# Fitting an antibody to a DUF427 protein

How does one antibody surface suit both oily rings and charged side chains? This site on a DUF427 domain-containing protein mixes proline and aromatic residues with arginine and glutamate, so a binder must bury nonpolar surface without stranding a charge. All structures and binding effects here come from computation, not experiment.

Target: MRATVDGTVIAEAPESELVRIEGNWYFPPSAVAPGALSESPTPYTCPWKGPAQYWDVVTPKGTTKDGAWSYPDLMPSAVDRVGTDFAGYVAFSPGVTVSEG

Starting antibody Fv: VH: EVQLQESGPSLVKPSQTLSLTCSVTGDSITNDIWSWIRKFPGNKLEYMGYISLDGSTYYHPSLKSRISITRDTSKNQHYLQLSSVTTEDTATYYCANYGPSYWGEGTLVTVSA VL: DIVLTQSPATLSVTPGDSVSLSCRASQSVQYNLHWYQQKSHESPRLLIKYADELDSGIPSRFSGSGSGTDFTLSINSVETEDFGMYFCQQLLHPSGTFGGGTKLEIK

Predicted complex (target, then binder):
Amino acid sequence: MRATVDGTVIAEAPESELVRIEGNWYFPPSAVAPGALSESPTPYTCPWKGPAQYWDVVTPKGTTKDGAWSYPDLMPSAVDRVGTDFAGYVAFSPGVTVSEG
Amino acid sequence: EVQLQESGPSLVKPSQTLSLTCSVTGDSITNDIWSWIRKFPGNKLEYMGYISLDGSTYYHPSLKSRISITRDTSKNQHYLQLSSVTTEDTATYYCANYGPSYWGEGTLVTVSA
Amino acid sequence: DIVLTQSPATLSVTPGDSVSLSCRASQSVQYNLHWYQQKSHESPRLLIKYADELDSGIPSRFSGSGSGTDFTLSINSVETEDFGMYFCQQLLHPSGTFGGGTKLEIK
Repeated sequence: MRATVDGTVIAEAPESELVRIEGNWYFPPSAVAPGALSESPTPYTCPWKGPAQYWDVVTPKGTTKDGAWSYPDLMPSAVDRVGTDFAGYVAFSPGVTVSEG
Repeated sequence: EVQLQESGPSLVKPSQTLSLTCSVTGDSITNDIWSWIRKFPGNKLEYMGYISLDGSTYYHPSLKSRISITRDTSKNQHYLQLSSVTTEDTATYYCANYGPSYWGEGTLVTVSA
Repeated sequence: DIVLTQSPATLSVTPGDSVSLSCRASQSVQYNLHWYQQKSHESPRLLIKYADELDSGIPSRFSGSGSGTDFTLSINSVETEDFGMYFCQQLLHPSGTFGGGTKLEIK
């Protein structure tokens, strides 16, 4: 599985290392290319996952505002609901292409 | 199987408080986020708000000063209160879970003098 | 505030026709767009969750597509049981906005 913006791969991991939640693939933070994410102040709180951290996706070709997000401080019930701890995992907005291979 | 049933008065006078109960069977209400949705005459749906897993609430801004959503985990029920009602609040009221895959049967509430 | 615009408002078809219903959001809702069917005197029924995931027990003639702001519900070979109202809903933003609905009716 790869996350790509304008031909640049910004995250990659085997599907077995990803978590699928609400239609979004969540990549482990170690799978994200160094320097590909810059913190965004955009606020969002999911009713069951808790506060989100939005990220701008940065490549040599440009920046995709709020192109990614993560949940660094998951509610304990969110872990139980999903069946695995995905704190800090990174999901991508539709402006980023997630595909196999 | 999870089932939801609304109960409460079908007729409420203007300026009163509308109070509805949602009874949940087949699962604990602590396992989901519970919401209220209403359908106006003319097939318009409005998402009124919800109570989250930790008991925190969200209310639609147009209702924020008038709405209260609460729960009683020992009775496995959640509740809607809508104060200062007008005839514009006449609707069919549904309780549902968050992403709503479980809907109650709905209850028509008429606000009339 | 997020507005969901459904088109057409009414769609008249003969059983066996294939149709597409549109839902357009005023700002991106990512993949957090859901489709419901409501028949007369019934509660809404979830058909498609997260833009393209068929809910359990929903016939495979239903499918969803789209992301961001433009979404489509497709019904291949409409059956007589499919007539009724169809609503889209976004759940990315806490307002939980519904579209105005599309009525699917027999021609």

Antibody residues are marked HC (heavy chain) or LC (light chain) and numbered sequentially along each chain. Every candidate is built from and compared with the reference, the best design so far.

## The loops facing the target's prolines

Suppose HC serine 52 to aspartate, with LC glutamine 30 to asparagine, makes a better binder. Do you agree? The prediction disagrees: it binds worse. In the reference, HC Ser52 hydrogen-bonds to the backbone of target Pro47, while LC Gln30 bonds to target Tyr54 and lies against Trp69 and Pro94. The candidate has no reliable placement, and neither change can be blamed alone.

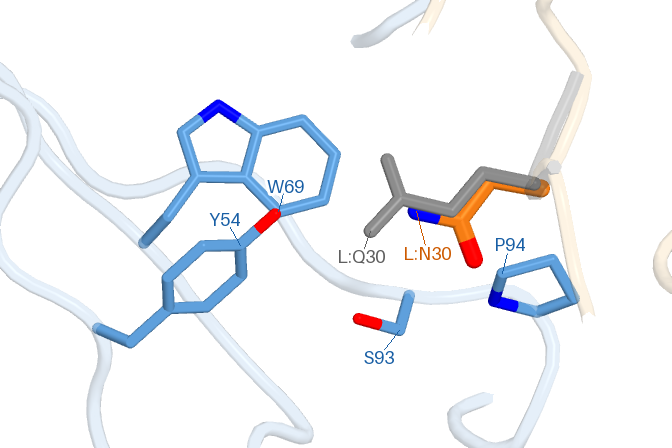
LC glutamine 30 to asparagine, overlaid on the reference pose near target Tyr54, Trp69 and Pro94, with the old side chain gray, the new orange and the target blue. The close-ups each come from a single predicted structure, whose polar contacts are dashed; the description keeps to bonds found in a majority of the models.

What is your estimate for HC leucine 53 to methionine, LC tyrosine 31 to tryptophan, LC tyrosine 50 to glutamate and LC glutamate 53 to asparagine together? Predicted binding weakens. The original residues meet target Trp48, Pro94, Glu22 and Arg20, respectively; the new contacts are uncertain. Placing an acid near Glu22 while removing Arg20's salt-bridge partner plausibly costs something.

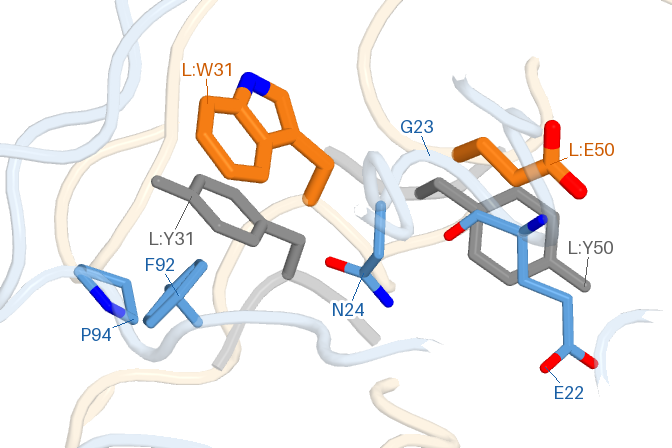
LC tyrosine 31 to tryptophan and tyrosine 50 to glutamate, near target Glu22, Gly23 and Pro94.

Does LC tyrosine 31 to tryptophan damage the interface on its own? Yes, predicted binding suffers. This CDR-L1 tyrosine rests on target Pro94, and with tryptophan no clear pose emerges. The double ring may be too bulky here.

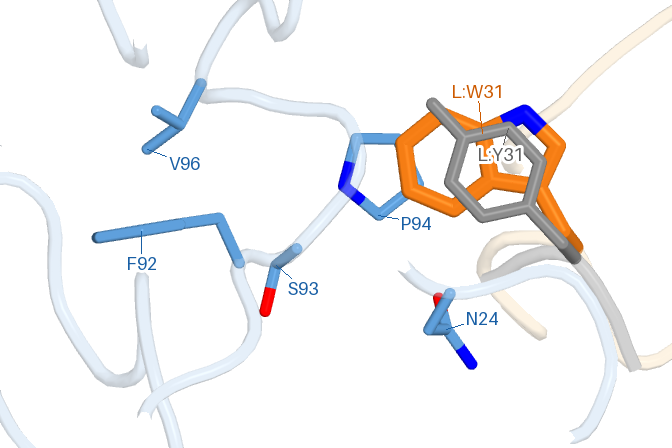
LC tyrosine 31 to tryptophan, overlaid on the reference pose near target Asn24, Phe92 and Pro94.

Does LC leucine 92 to phenylalanine weaken or strengthen binding? It weakens it in the model. In CDR-L3, the leucine packs against target Tyr44 and bonds to it through its own backbone. Phenylalanine could do both in principle, but this candidate's geometry is too uncertain to explain the loss.

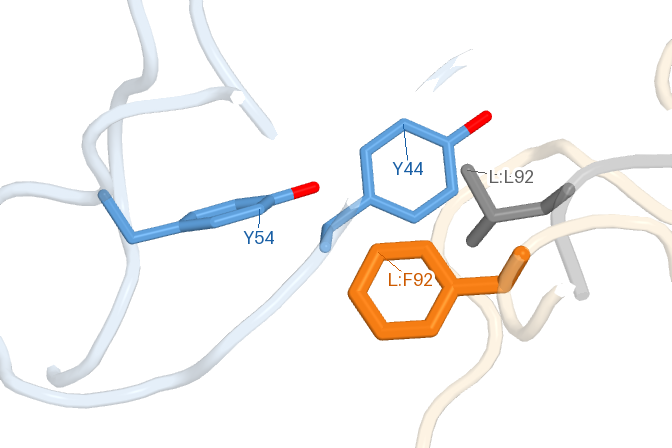
LC leucine 92 to phenylalanine, beside target Tyr44 and Tyr54.

Would you accept that HC serine 52 to tyrosine improves the binder? The model says no; it binds worse and lacks a dependable pose. Serine bonds to the target's Pro47 backbone from close range, and a long ring probably cannot put its hydroxyl in the same place.

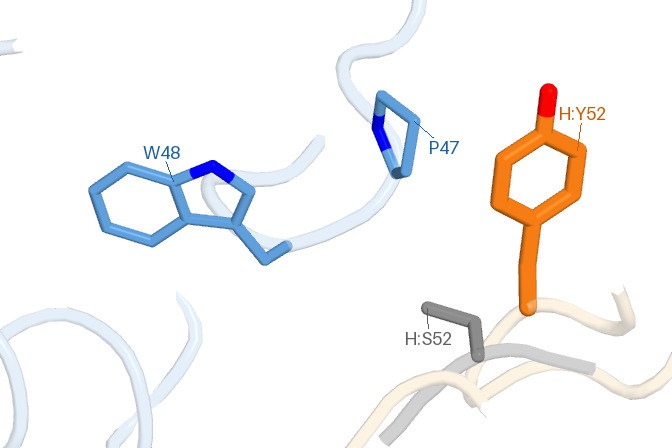
HC serine 52 to tyrosine, beside target Pro47 and Trp48.

## Around target Pro47 and Arg81

Can you estimate the effect of HC tyrosine 50 to phenylalanine with HC glycine 99 to glutamate? Predicted binding strengthens greatly, and this becomes the reference. HC Phe50 keeps a ring on target Pro47. In CDR-H3, where glycine made no steady contact, HC Glu99 forms a salt bridge with target Arg81, which HC Asp32 also engages. That pairing is an attractive explanation, though it is not tested alone.

The surroundings shift too. HC Leu53 now meets target Ser77 and Arg81, and LC Pro94 reaches target Pro47. HC Ile33 and HC Tyr98 leave that proline, and LC Tyr50 loses its hydrogen bond to target Glu22.

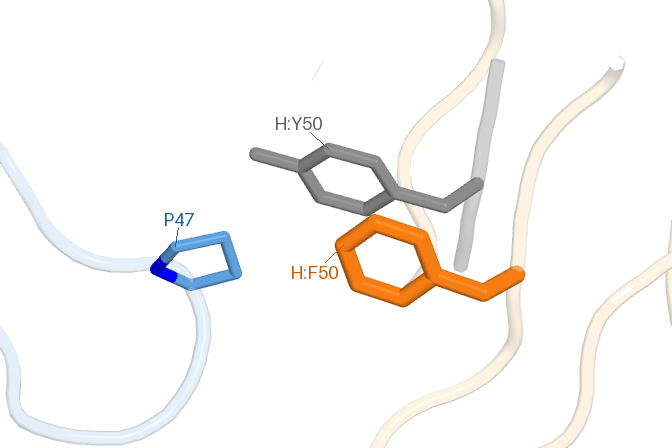
HC tyrosine 50 to phenylalanine, beside target Pro47.

Is LC leucine 91 to tyrosine harmful to the interface? Yes, predicted binding suffers badly. This leucine has no steady target contact, so contacts do not explain why the pose becomes uncertain. A larger ring might disturb the antibody's own loop packing.

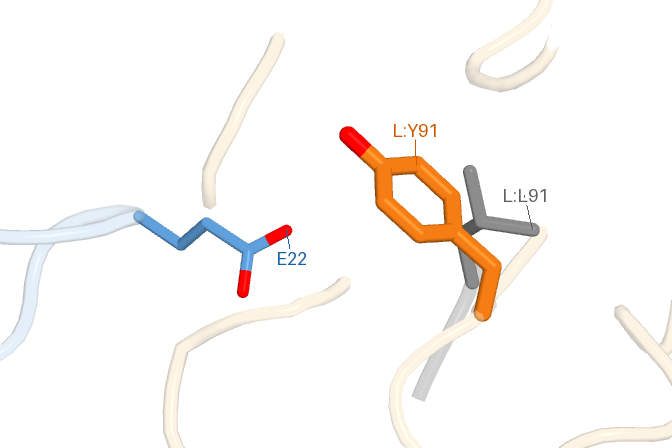
LC leucine 91 to tyrosine, near target Glu22.

Which way does binding move with HC leucine 53 to glutamine and LC glutamine 30 to threonine? It is predicted to fall sharply, with no trustworthy placement. The first change makes the residue against target Ser77 and Arg81 polar; the second shortens the one reaching target Tyr54, Trp69 and Pro94. Either could contribute.

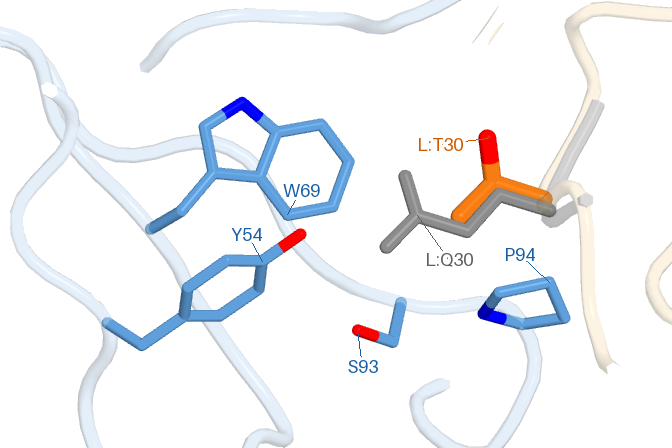
LC glutamine 30 to threonine, near target Tyr54, Trp69 and Pro94.

## CDR-H2 and the light-chain edge

HC serine 52 to asparagine makes a better binder: true or false? True, as predicted, and it becomes the reference. Serine by now only grazes target Pro47 and Trp48. Asparagine restores the hydrogen bond to the Pro47 backbone and packs against Trp48, while HC Ile33 gains contact with target Arg81. A compact, neutral amide seems to suit this spot: it can donate a hydrogen bond, unlike charged aspartate, without tyrosine's bulk.

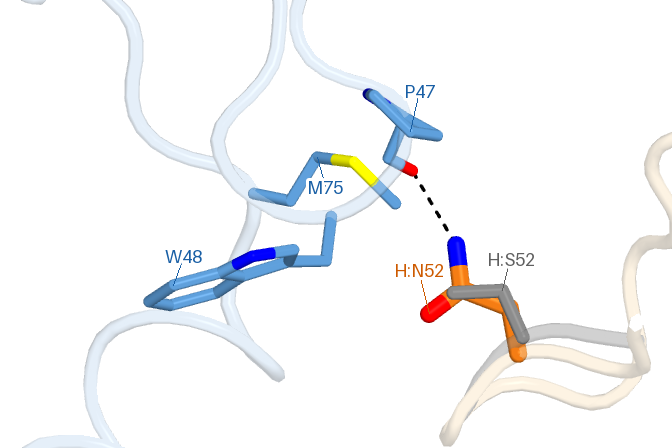
HC serine 52 to asparagine, near target Pro47, Trp48 and Met75.

Do you expect HC serine 56 to aspartate to strengthen, weaken or preserve binding? It roughly preserves it, by this estimate, and is not adopted. Serine has no steady contact, and aspartate merely brushes target Met75. HC Asp54 gains a bond to target Ser77 and HC Tyr58 engages target Pro47, but HC Asn52 leaves target Trp48. These shifts may offset each other.

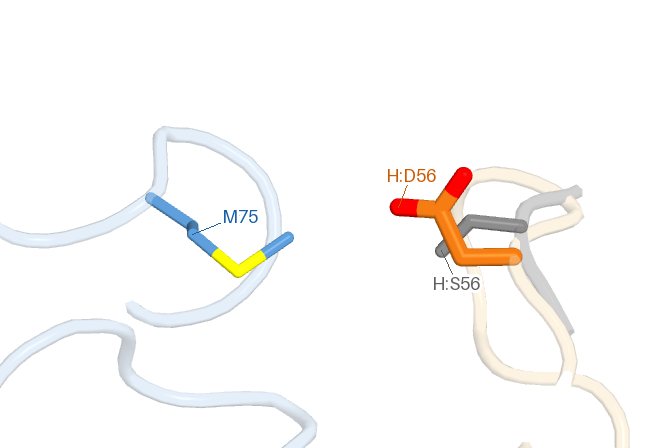
HC serine 56 to aspartate, near target Met75.

Does the interface suffer if HC serine 56 to aspartate is combined with LC glutamine 30 to asparagine, LC tyrosine 31 to isoleucine and LC serine 95 to proline? No, predicted binding benefits, and all four enter the reference. LC Asn30 keeps target Pro94 but gives up Tyr54 and Trp69. LC Ile31 trades the tyrosine's contact with target Pro94 for Gly23 and Asn24, where a compact side chain may fit well.

HC position 56 and LC position 95 make no steady contact before or after. Again HC Asp54 gains target Ser77, HC Tyr58 gains Pro47 and HC Asn52 loses Trp48. Since the aspartate alone is neutral, the LC changes probably matter, but their shares are unknown.

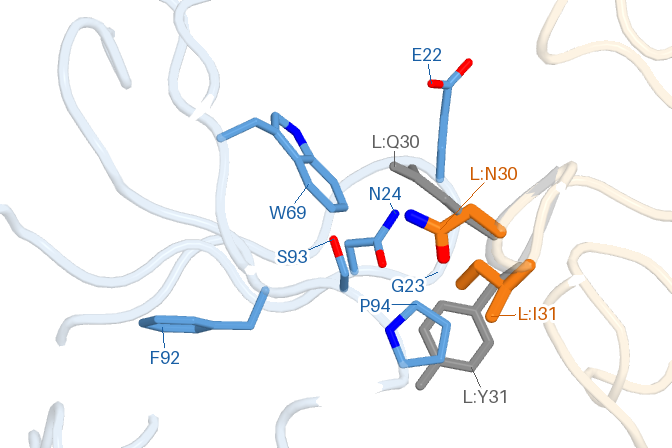
LC glutamine 30 to asparagine and tyrosine 31 to isoleucine, near target Gly23, Asn24, Trp69 and Pro94.

Is binding stronger or weaker after LC tyrosine 50 to lysine? Far weaker, the model predicts. This CDR-L2 ring covers target Glu22 and Gly23. Lysine could pair with the glutamate, yet no convincing pose results, suggesting that broad packing matters more here than opposite charge.

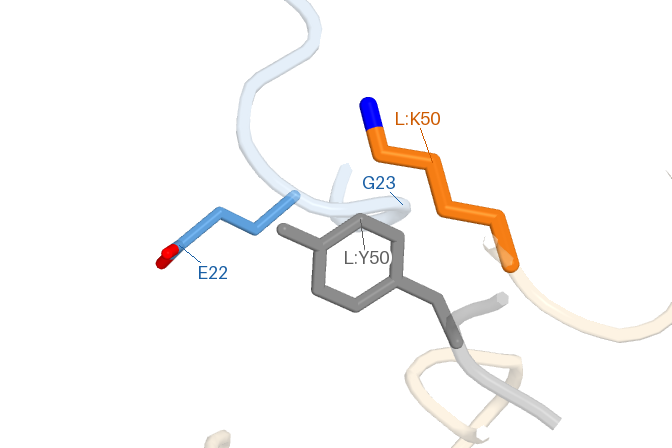
LC tyrosine 50 to lysine, beside target Glu22 and Gly23.

## Across both chains

Would you agree that HC isoleucine 33 to glycine, HC phenylalanine 50 to tyrosine, LC tyrosine 50 to asparagine and LC glutamate 53 to glutamine together improve binding? The prediction is instead far worse, with the placement unresolved. The candidate removes a side chain against target Trp48 and Arg81, restores a hydroxyl near Pro47, takes the ring off Glu22 and Gly23, and neutralizes Arg20's partner. Several losses may add up.

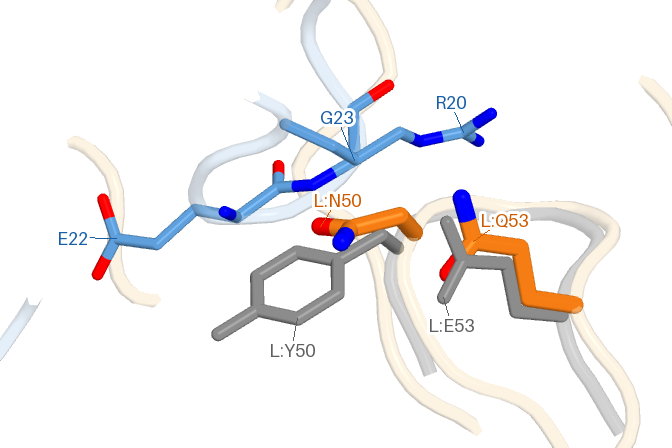
LC tyrosine 50 to asparagine and glutamate 53 to glutamine, overlaid on the reference pose near target Arg20, Glu22 and Gly23.

What would you estimate for HC isoleucine 33 to leucine? Predicted binding strengthens, giving a new reference. This CDR-H1 residue keeps its contact with target Trp48 and drops Arg81, so the contacts alone do not explain the gain. Leucine branches farther from the backbone and may sit more comfortably against the ring.

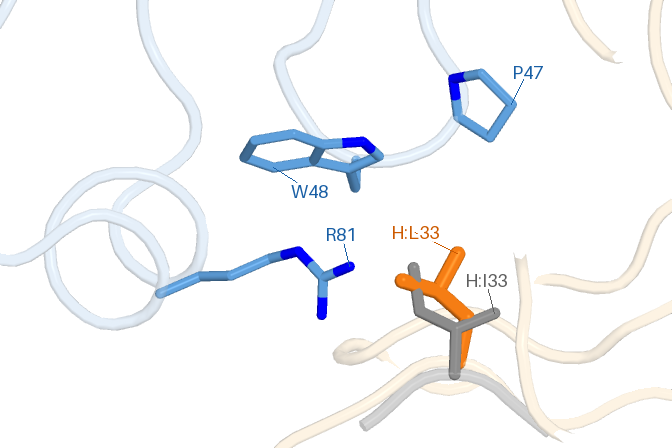
HC isoleucine 33 to leucine, near target Pro47, Trp48 and Arg81.

Will HC aspartate 54 to glutamate hurt the interface? No, predicted binding holds about level, and the reference stays. Both acids touch target Met75 and hydrogen-bond to Ser77. Glutamate adds a bond to the Ser77 backbone, perhaps offset by the cost of ordering a longer side chain.

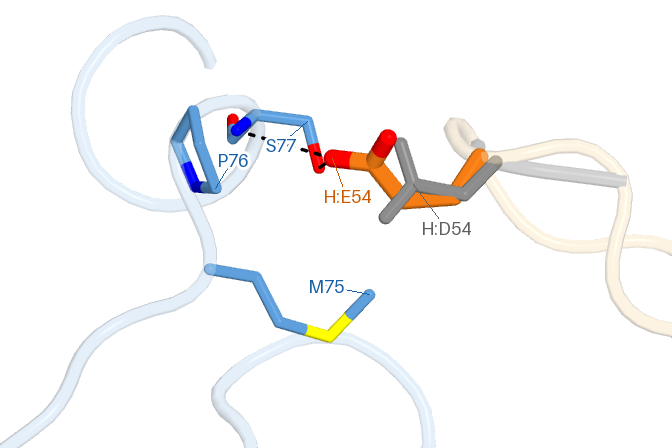
HC aspartate 54 to glutamate, near target Met75, Pro76 and Ser77.

Does binding rise or fall with HC phenylalanine 50 to asparagine, LC asparagine 30 to arginine, LC isoleucine 31 to leucine and LC leucine 92 to phenylalanine? It falls steeply in the prediction. LC Arg30 adds target Tyr54, Trp69 and a bond to Ser93, and LC Phe92 retains both interactions with target Tyr44. However, LC Leu31 only skims target Gly23 and Asn24, and HC Asn50 loses Pro47. HC Tyr58 also leaves Pro47, HC Asp54 leaves Met75, and HC Glu99 loses its bridge to Arg81. The light-chain gains apparently cannot cover these losses.

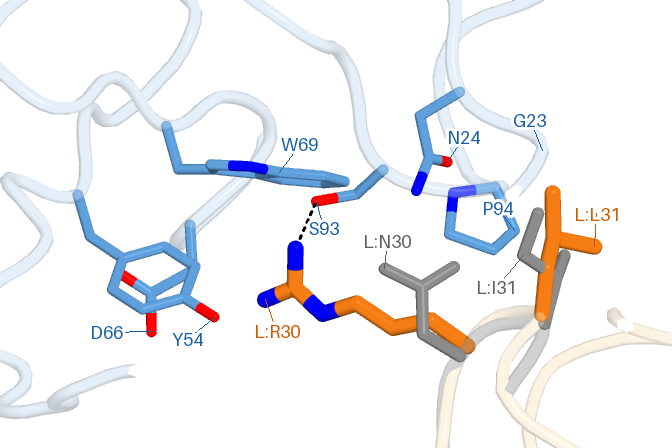
LC asparagine 30 to arginine and isoleucine 31 to leucine, near target Gly23, Asn24, Tyr54, Trp69, Ser93 and Pro94.

## What the site asks of a binder

The best design is the reference that introduces HC Leu33. It has a confidently modelled interface and is predicted to bind far better than the start.

Its sequence: VH: EVQLQESGPSLVKPSQTLSLTCSVTGDSITNDLWSWIRKFPGNKLEYMGFINLDGDTYYHPSLKSRISITRDTSKNQHYLQLSSVTTEDTATYYCANYEPSYWGEGTLVTVSA VL: DIVLTQSPATLSVTPGDSVSLSCRASQSVNINLHWYQQKSHESPRLLIKYADELDSGIPSRFSGSGSGTDFTLSINSVETEDFGMYFCQQLLHPPGTFGGGTKLEIK

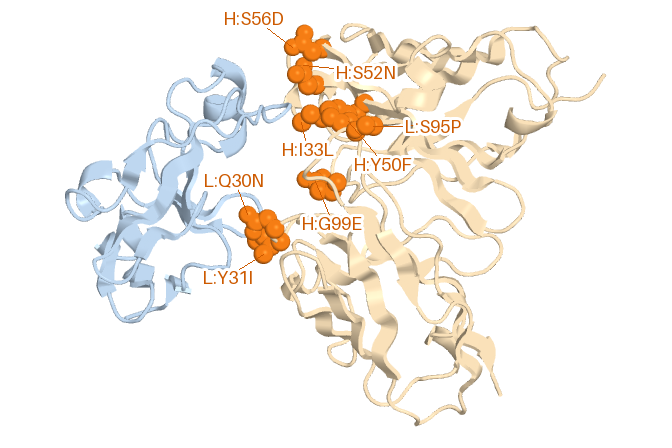
The final complex, with the target pale blue, the binder pale orange and side chains differing from the start as orange spheres.

The predictions favor nonpolar cover for target Pro47 and Trp48, from rings at HC 50 and 58, leucine at HC 33 and tyrosine at HC 98, with asparagine at HC 52 bonding to the target backbone. They favor acids at HC 32 and 99 for target Arg81, leucine at HC 53 beside it, and either acid at HC 54 for target Ser77.

On the light chain, they favor glutamate at LC 53 for target Arg20, tyrosine at LC 50 over Glu22 and Gly23, and leucine at LC 92 against Tyr44. Asparagine at LC 30 and isoleucine at LC 31 also fit, though their support comes only from a combined change.

They disfavor larger rings at HC 52 and LC 31, 91 and 92, lysine at LC 50, and combinations that strip away the Pro47 packing or the arginines' acidic partners.